# Substitutions in a nanobody against a mycobacterial carrier domain

The target was a carrier domain-containing protein from Mycobacteriaceae.

Target sequence: MTGTVVIPEDTEIIGVLRDALSKLLPPEDLAQVDLAAVEAGTALLSLPIDSVVLMALMNELEDQFAVFIPEEEAFAFTVVGDIGAFIRQRLRDKAKRRQQA

Starting nanobody, numbered sequentially along the chain: QVQLVESGGGLVQAGGSLRLSCAASGFTFGIRSSHWYRQAPGKEREWVAAINLLTGSTHYADSVKGRFTISRDNAKNTVYLQMNSLKPEDTAVYYCNVIRYDGSRFGGQYWGQGTQVTVSS

Predicted structure:
């Protein structure tokens, strides 16, 4: 298209996160979490996400939003809102590079 | 094992400002995020603001964006909530919450006792 980079809101990012976790988490973990209640302030450590699930979640977000999330950045996230802020910044940087090219 | 003490609450007229503090003591190694929640009488507790203590990134509920600022002083193990342009609907008990990584699958959550904020019209 026009080369315009769409900057997603937290609502969209959280929607992708919920969908991904619903598939990644085993039923016993799903029974312990209310994915509908996830919001930008949700602490990642309050969710049943070990390092394997975290990296799988990051891969899903990378695919959906066409960004790269280095492992060291993923391990620095502590709240759900961190993920959205990172993705948006990556997309803003991508948009800036296209304009300067 | 982590103790949190909130302070700075009180009575203030609408339009006024307050600064809340949450001082952490005890075994504070591994605290990864800090949060403010509030609960008005008869209502469910709601999230207000969060700070990533590794990176300094901040996040806010829509109802407080532009009016509240969460910040930290790492040397004092203290997190602040600067509340400006206060409205009567901000009246609530404000709770500090921290999330600490302790090697378990889920992090430990720790809560303060709460501090009352009352905004009169």
């Amino acid at each position: 298209m026009t080369g315009t980079v769409v900057i997603p809101e937290d609502t969209e990012i959280i929607g992708v996160l919920r969908d991904a976790l619903s598939k990644l988490l085993p039923p016993e973990d799903l029974a312990q979490v209310d994915l509908a209640a996830v919001e930008a302030g949700t602490a990642l450590l309050s969710l049943p996400i070990d390092s394997v699930v975290l990296m799988a979640l990051m891969n899903e977000l990378e695919d959906q939003f066409a960004v790269f999330i280095p492992e060291e950045e993923a391990f620095a996230f502590t709240v759900v809102g961190d993920i959205g802020a990172f993705i948006r910044q990556r997309l803003r940087d991508k948009a800036k590079r296209r304009q300067q090219a | 094992q982590v103790q949190l003490v909130e302070s700075g609450g009180g009575l203030v007229q609408a339009g006024g400002s307050l600064r809340l503090s949450c001082a952490a003591s005890g075994f504070t190694f591994g605290i990864r995020s800090s949060h403010w929640y509030r609960q008005a009488p008869g209502k469910e507790r709601e999230w207000v603001a969060a700070i990533n203590l590794l990176t300094g990134s901040t996040h806010y509920a829509d109802s407080v964006k532009g009016r509240f600022t969460i910040s930290r002083d790492n040397a004092k193990n203290t997190v602040y909530l600067q509340m400006n342009s206060l409205k009567p609907e901000d009246t609530a008990v404000y709770y500090c919450n921290v999330i600490r990584y302790d090697g378990s699958r889920f992090g430990g959550q720790y809560w303060g006792q709460g501090t009352q904020v009352t905004v009169s019209s």

All structures were generated by modelling, and every effect on binding was predicted from them rather than measured.

## 1. T55R and H59R

Both substitutions lay in the nanobody's CDR2. Thr55 grazed target Ala76, while His59 rested against target Val79 and Gly81 and hydrogen-bonded to the backbone and side chain of Asp82.

The pair was expected to hurt binding badly, so the starting design remained the template, the best design so far. The mutant could not be docked reliably. Arginine can pair with aspartate, but its length may have been unsuited to histidine's close fit.

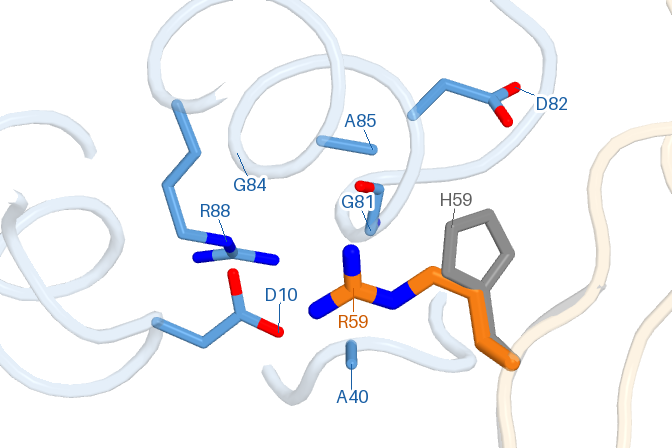
H59R overlaid on the template's pose near target Gly81 and Asp82, with the old side chain gray, the new one orange and target residues blue. The close-ups each come from a single predicted structure, whose polar contacts are dashed; the text goes by what most predictions agree on, which may be fewer bonds.

## 2. L54F and F106Y

Leu54 in CDR2 lay against target Ala76 and Thr78, and Phe106 in CDR3 against target Leu47 and Pro48.

Together, the substitutions were expected to hurt severely. No dependable binding arrangement emerged, and either enlarged side chain could have crowded the interface.

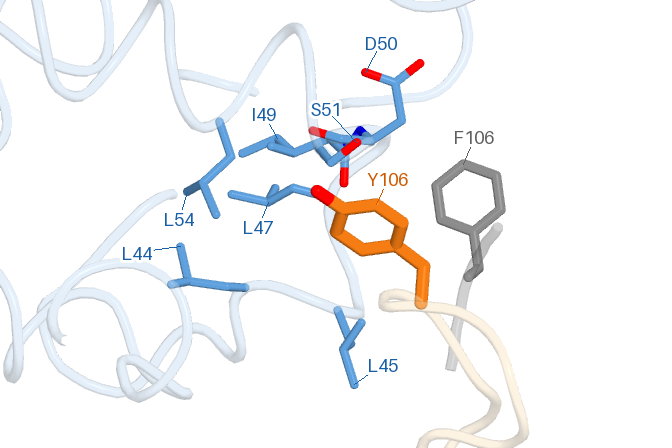
F106Y overlaid on the template's pose near target Leu45, Leu47 and Asp50.

## 3. L54G and S57R

This mutant removed the Leu54 side chain from target Ala76 and Thr78 and lengthened CDR2's Ser57, which brushed target Asp82.

Modelling suggested it would hurt greatly, and left its placement uncertain. Lost hydrophobic packing or arginine's bulk could have been responsible.

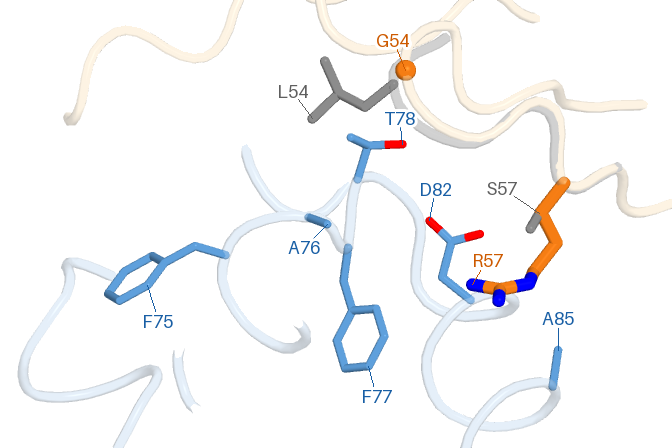
L54G and S57R overlaid on the template's pose near target Ala76, Thr78 and Asp82.

## 4. S104G

Ser104 in CDR3 had no persistent contact with the target.

Its replacement was expected to help, and the mutant became the template. Gly104 made no lasting contact either, so direct interactions did not explain the gain. Glycine permits unusual backbone angles and may have eased the loop's turn.

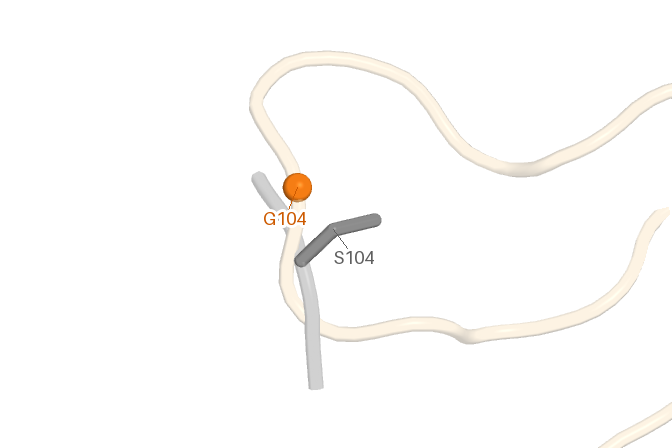
S104G, with no target residue close enough to be drawn.

## 5. R100I and Y101L

In CDR3, Arg100 skimmed target Leu45, while Tyr101 pressed against it.

The two substitutions were expected to hurt considerably. Although aliphatic side chains usually suit a leucine partner, no trustworthy complex resulted. The loop's shape may have suffered from either change.

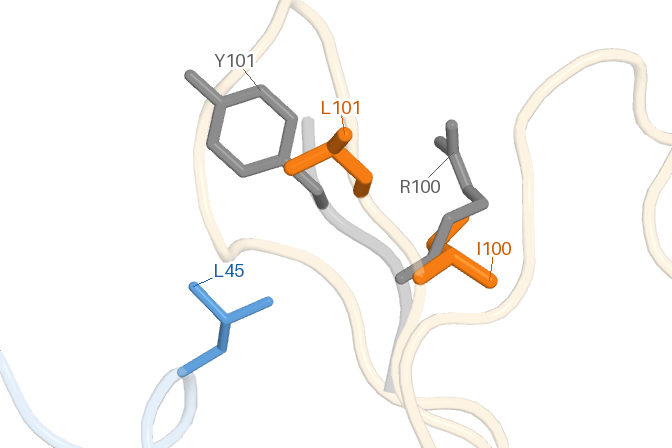
R100I and Y101L overlaid on the template's pose near target Leu45.

## 6. F106L

In the template, the nanobody's Phe106 ring touched target Val33, Ser46, Leu47 and Pro48.

Leucine was expected to hurt substantially, and the mutant's position on the target was unresolved. Keeping hydrophobic character was apparently insufficient here.

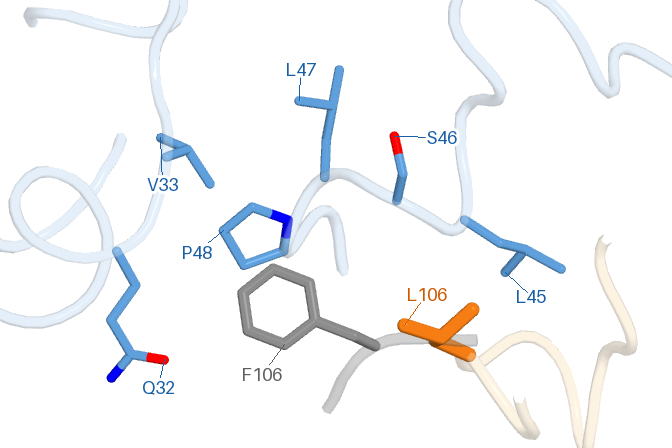
F106L overlaid on the template's pose near target Val33, Ser46, Leu47 and Pro48.

## 7. S57A

This substitution removed the hydroxyl from Ser57, a CDR2 residue in marginal contact with target Asp82.

The small change was expected to hurt a great deal, and docking became unreliable. So light a contact did not explain this, though the hydroxyl may have supported the loop or its polar surroundings.

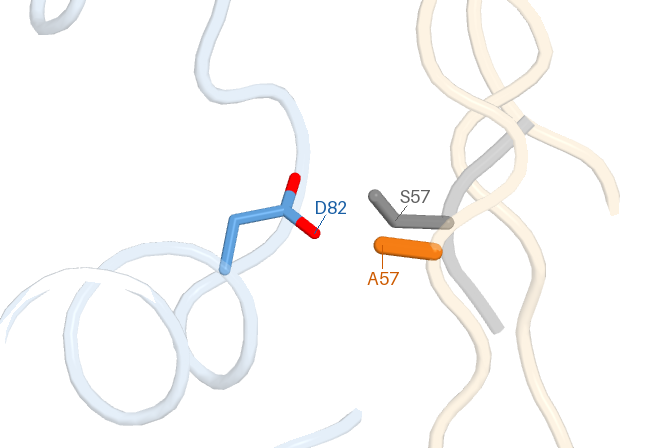
S57A beside target Asp82.

## 8. Y101K

Tyr101 in CDR3 laid its aromatic side chain against target Leu45.

Lysine was expected to help, and joined Gly104 in the template. Lys101 only grazed Leu45, so the gain came with less packing. A flexible, charged residue may have suited a partly exposed position, which would also fit the result with leucine in mutant 5.

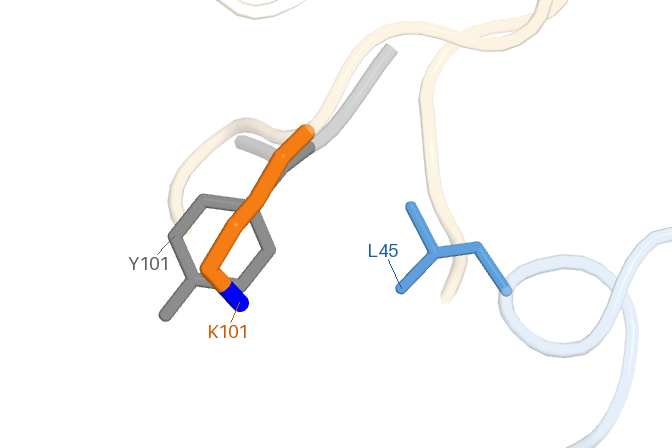
Y101K beside target Leu45.

## 9. F106L

The same substitution as in mutant 6 was made in the updated template, where Phe106 contacted target Ser46, Leu47 and Pro48.

Again it was expected to hurt markedly. Leu106 kept Leu47 and Pro48 but lost Ser46, and the backbone hydrogen bond from the nanobody's Arg32 to target Thr78 disappeared. An altered fit in CDR3 may thus have been felt as far away as CDR1.

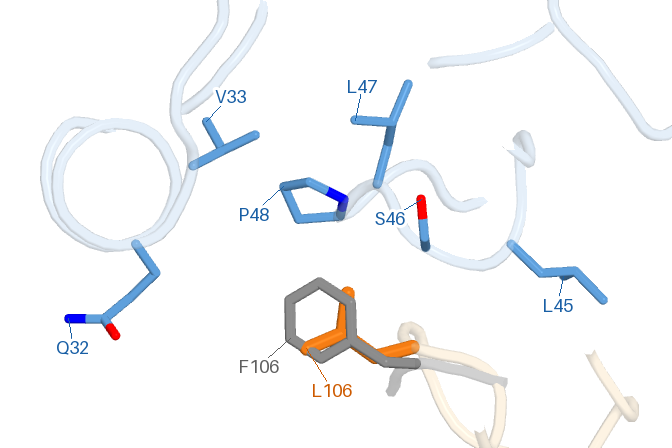
F106L beside target Ser46, Leu47 and Pro48.

## 10. S34A and I99A

Ser34 in CDR1 had no stable target contact, and Ile99 in CDR3 sat against target Ala43 and Leu45.

The double substitution was expected to help, and both alanines entered the template. Ala34 still made no steady contact, while Ala99 retained only Leu45. Elsewhere, the nanobody's Ala50 gained packing against target Val79, and its Leu54 lost target Ala76. Smaller side chains may have let the surfaces settle differently, but neither substitution could be credited alone.

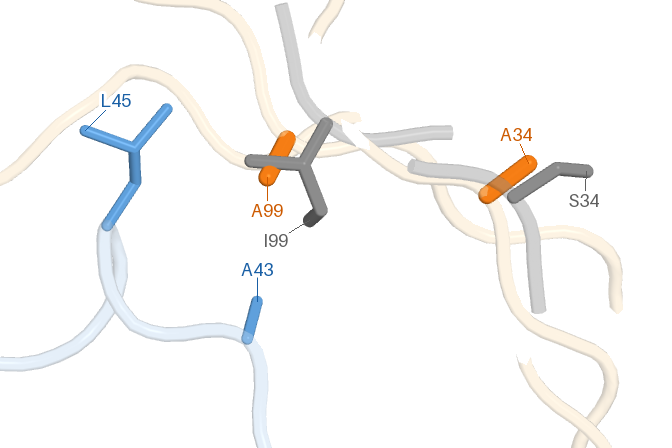
S34A and I99A with target Ala43 and Leu45.

## 11. F106R

The nanobody's Phe106 now lay across target Gln32, Ser46, Leu47 and Pro48.

Arginine was expected to make little difference, and the template was kept. Arg106 packed against Ser46 and Pro48 and hydrogen-bonded to the backbones of Gln32 and Ser46. These bonds may have offset the loss of the ring.

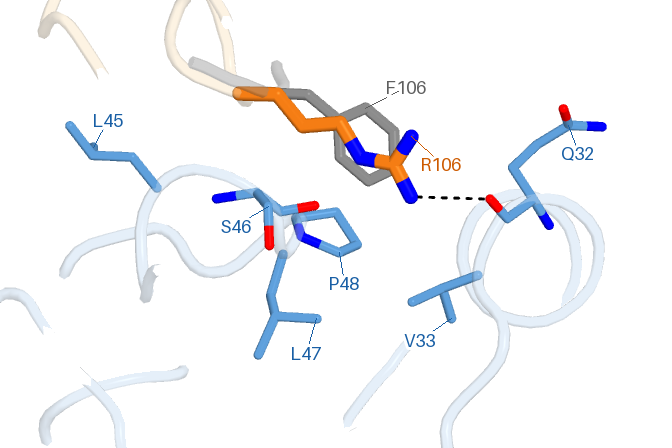
F106R beside target Gln32, Ser46 and Pro48.

## 12. N52H and F106I

Asn52 in CDR2 hydrogen-bonded to the target's Ala76 backbone and to Thr78 and Asp82, also packing against the latter two. Phe106 covered target Gln32 and Ser46 through Pro48.

This combination was expected to hurt heavily and yielded no credible placement. Histidine may have been unable to reproduce the amide's bonding geometry, although isoleucine's share was unknown.

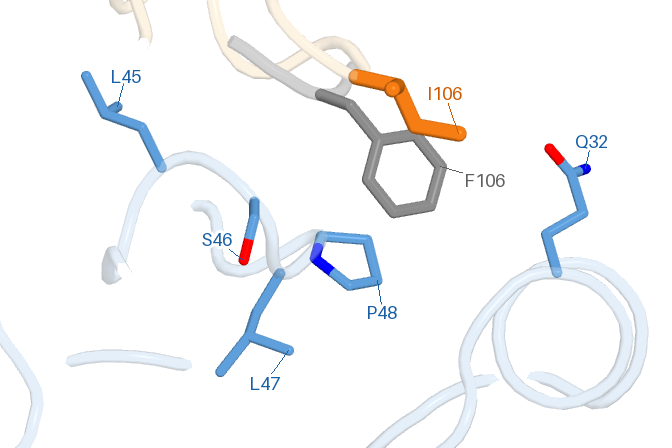
F106I overlaid on the template's pose near target Gln32, Ser46, Leu47 and Pro48.

## 13. L53D

Leu53 in CDR2 made only glancing contact with target Thr78.

Aspartate was expected to hurt sharply, and no settled complex was found. That contact explained little, but a negative charge may have been unwelcome near this acidic target, or disturbed the loop.

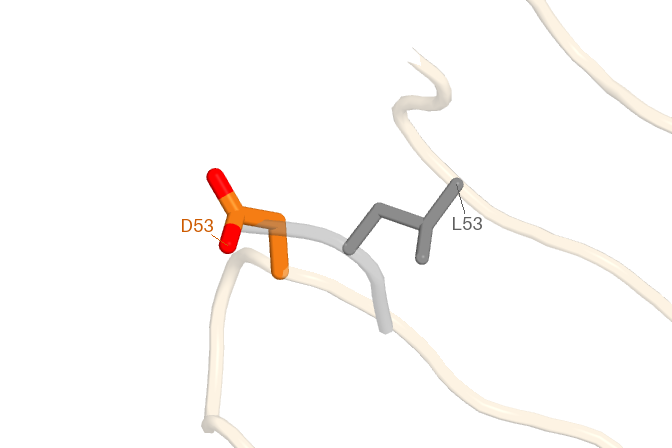
L53D overlaid on the template's pose, with no target residue close enough to be drawn.

## 14. G107E

Gly107 in CDR3 formed a backbone-to-backbone hydrogen bond with target Leu45.

Adding glutamate was expected to hurt severely, with the docking left in doubt. Such a bond requires the two chains to approach closely, which a charged side chain probably obstructed.

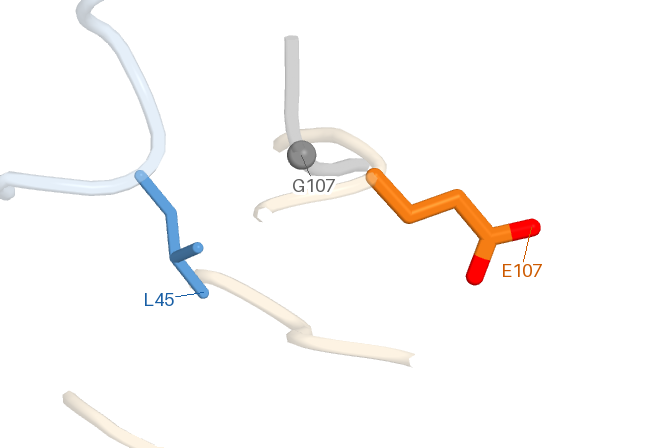
G107E overlaid on the template's pose near target Leu45.

## 15. H35F and R100Y

His35 in CDR1 hydrogen-bonded to the backbone of target Gly41 and leaned on target Ala43. Arg100 in CDR3 lightly touched target Leu45.

The predictions indicated that this pair would hurt greatly, and gave no reliable arrangement. Phenylalanine could not have supplied histidine's hydrogen bond, but losing Arg100, as in mutant 5, may also have mattered.

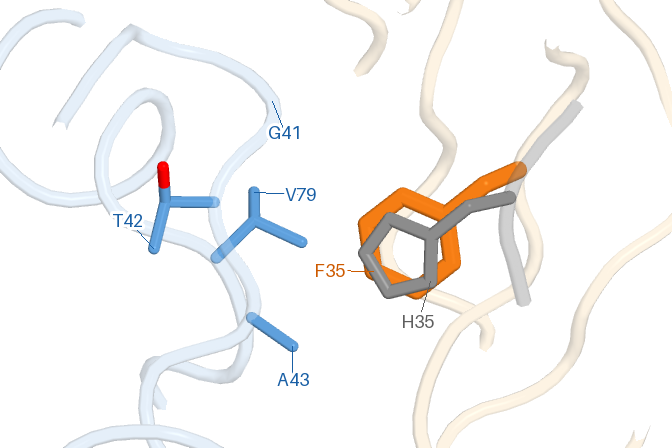
H35F beside target Gly41, Thr42 and Ala43.

## 16. N52D

This substitution preserved the size of the nanobody's Asn52, which hydrogen-bonded to target Thr78, Asp82 and the Ala76 backbone.

It was expected to hurt badly, and the complex became poorly defined. Aspartate lacks the amide's hydrogen-bond donor and would probably have repelled Asp82.

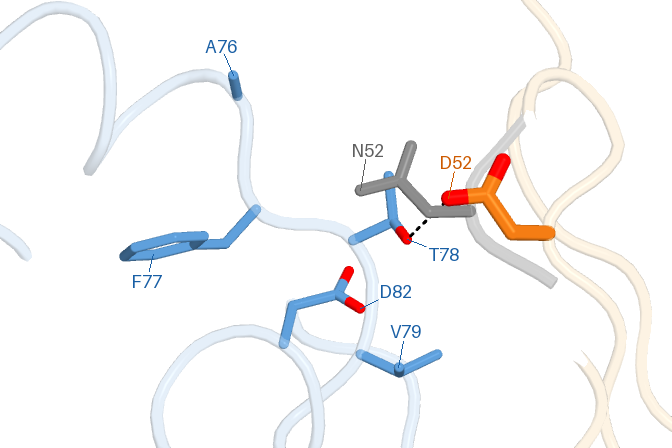
N52D beside target Ala76, Thr78 and Asp82.

## 17. F106V

Valine replaced the CDR3 ring that spanned target Gln32, Ser46, Leu47 and Pro48.

Binding was expected to stay about the same, so the template stood. Val106 touched only Ser46 and Pro48. Arginine had also kept both, whereas leucine lost Ser46, suggesting that this contact mattered more than aromatic character.

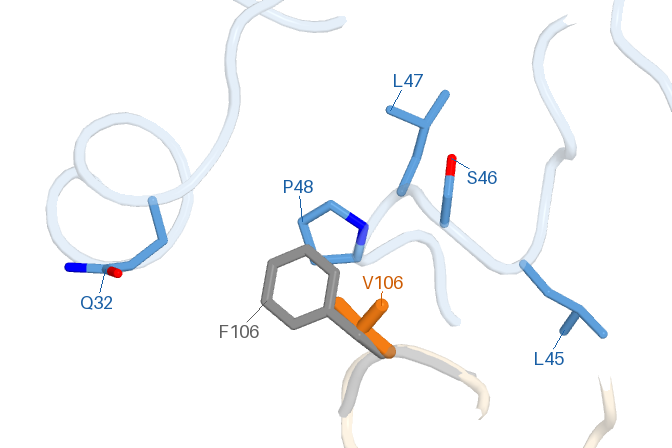
F106V beside target Ser46, Leu47 and Pro48.

## 18. H59Y

His59 in CDR2 packed against target Val79, Gly81 and Asp82, hydrogen-bonding to the backbone and side chain of Asp82.

Tyrosine was expected to hurt substantially. It preserved those contacts, but the nanobody shifted: its Arg32 lost the bond to target Thr78, Asn52 the bond to target Ala76, and Ala50 its packing against target Val79. The longer side chain probably kept its own partners by displacing the rest of the interface.

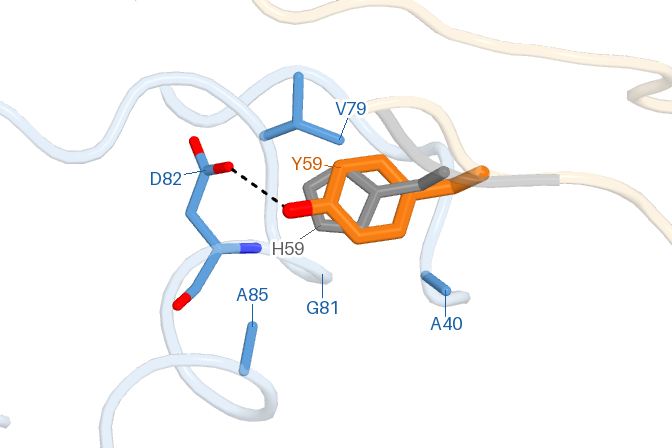
H59Y beside target Val79, Gly81 and Asp82.

## What the predictions favored

The best design was mutant 10, carrying S34A, I99A, Y101K and S104G. It was predicted to bind far better than the starting nanobody, with a confidently modelled interface.

Final sequence: QVQLVESGGGLVQAGGSLRLSCAASGFTFGIRSAHWYRQAPGKEREWVAAINLLTGSTHYADSVKGRFTISRDNAKNTVYLQMNSLKPEDTAVYYCNVARKDGGRFGGQYWGQGTQVTVSS

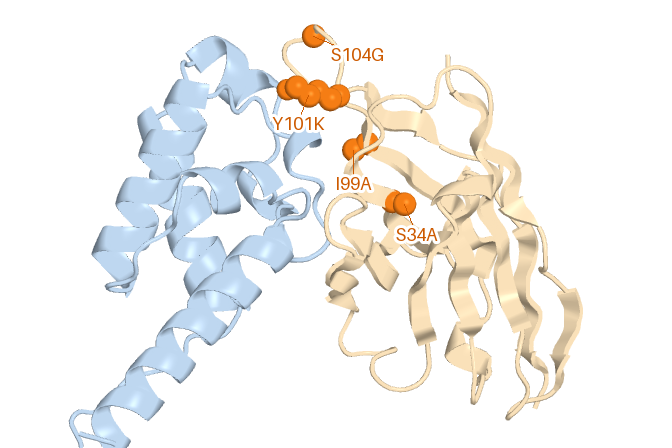
The whole final complex, with the target pale blue, the nanobody pale orange and side chains differing from the start as orange spheres.

Around target Ala76 to Asp82, the predictions favored compact, uncharged hydrogen-bonding side chains at nanobody positions 52 and 59, namely asparagine and histidine. Ser57 lay alongside, Ala50 and Leu54 supplied packing, and Arg32 bonded to target Thr78. At target Glu39 to Ala43, the nanobody retained Trp47 for packing and His35 for a hydrogen bond, though neither was varied alone.

Along target Leu45 to Pro48, the predictions favored glycine at nanobody position 107 and a residue at 106 that reached both Ser46 and Pro48, with phenylalanine, arginine and valine about equal. The nanobody's Arg105 added a salt bridge to target Asp29. Nearby, glycine at 104, lysine at 101 and the alanine pair at 34 and 99 were preferred.

The changes to avoid were acidic residues at nanobody positions 52, 53 and 107, longer side chains at 59, alanine at 57 and leucine at 106.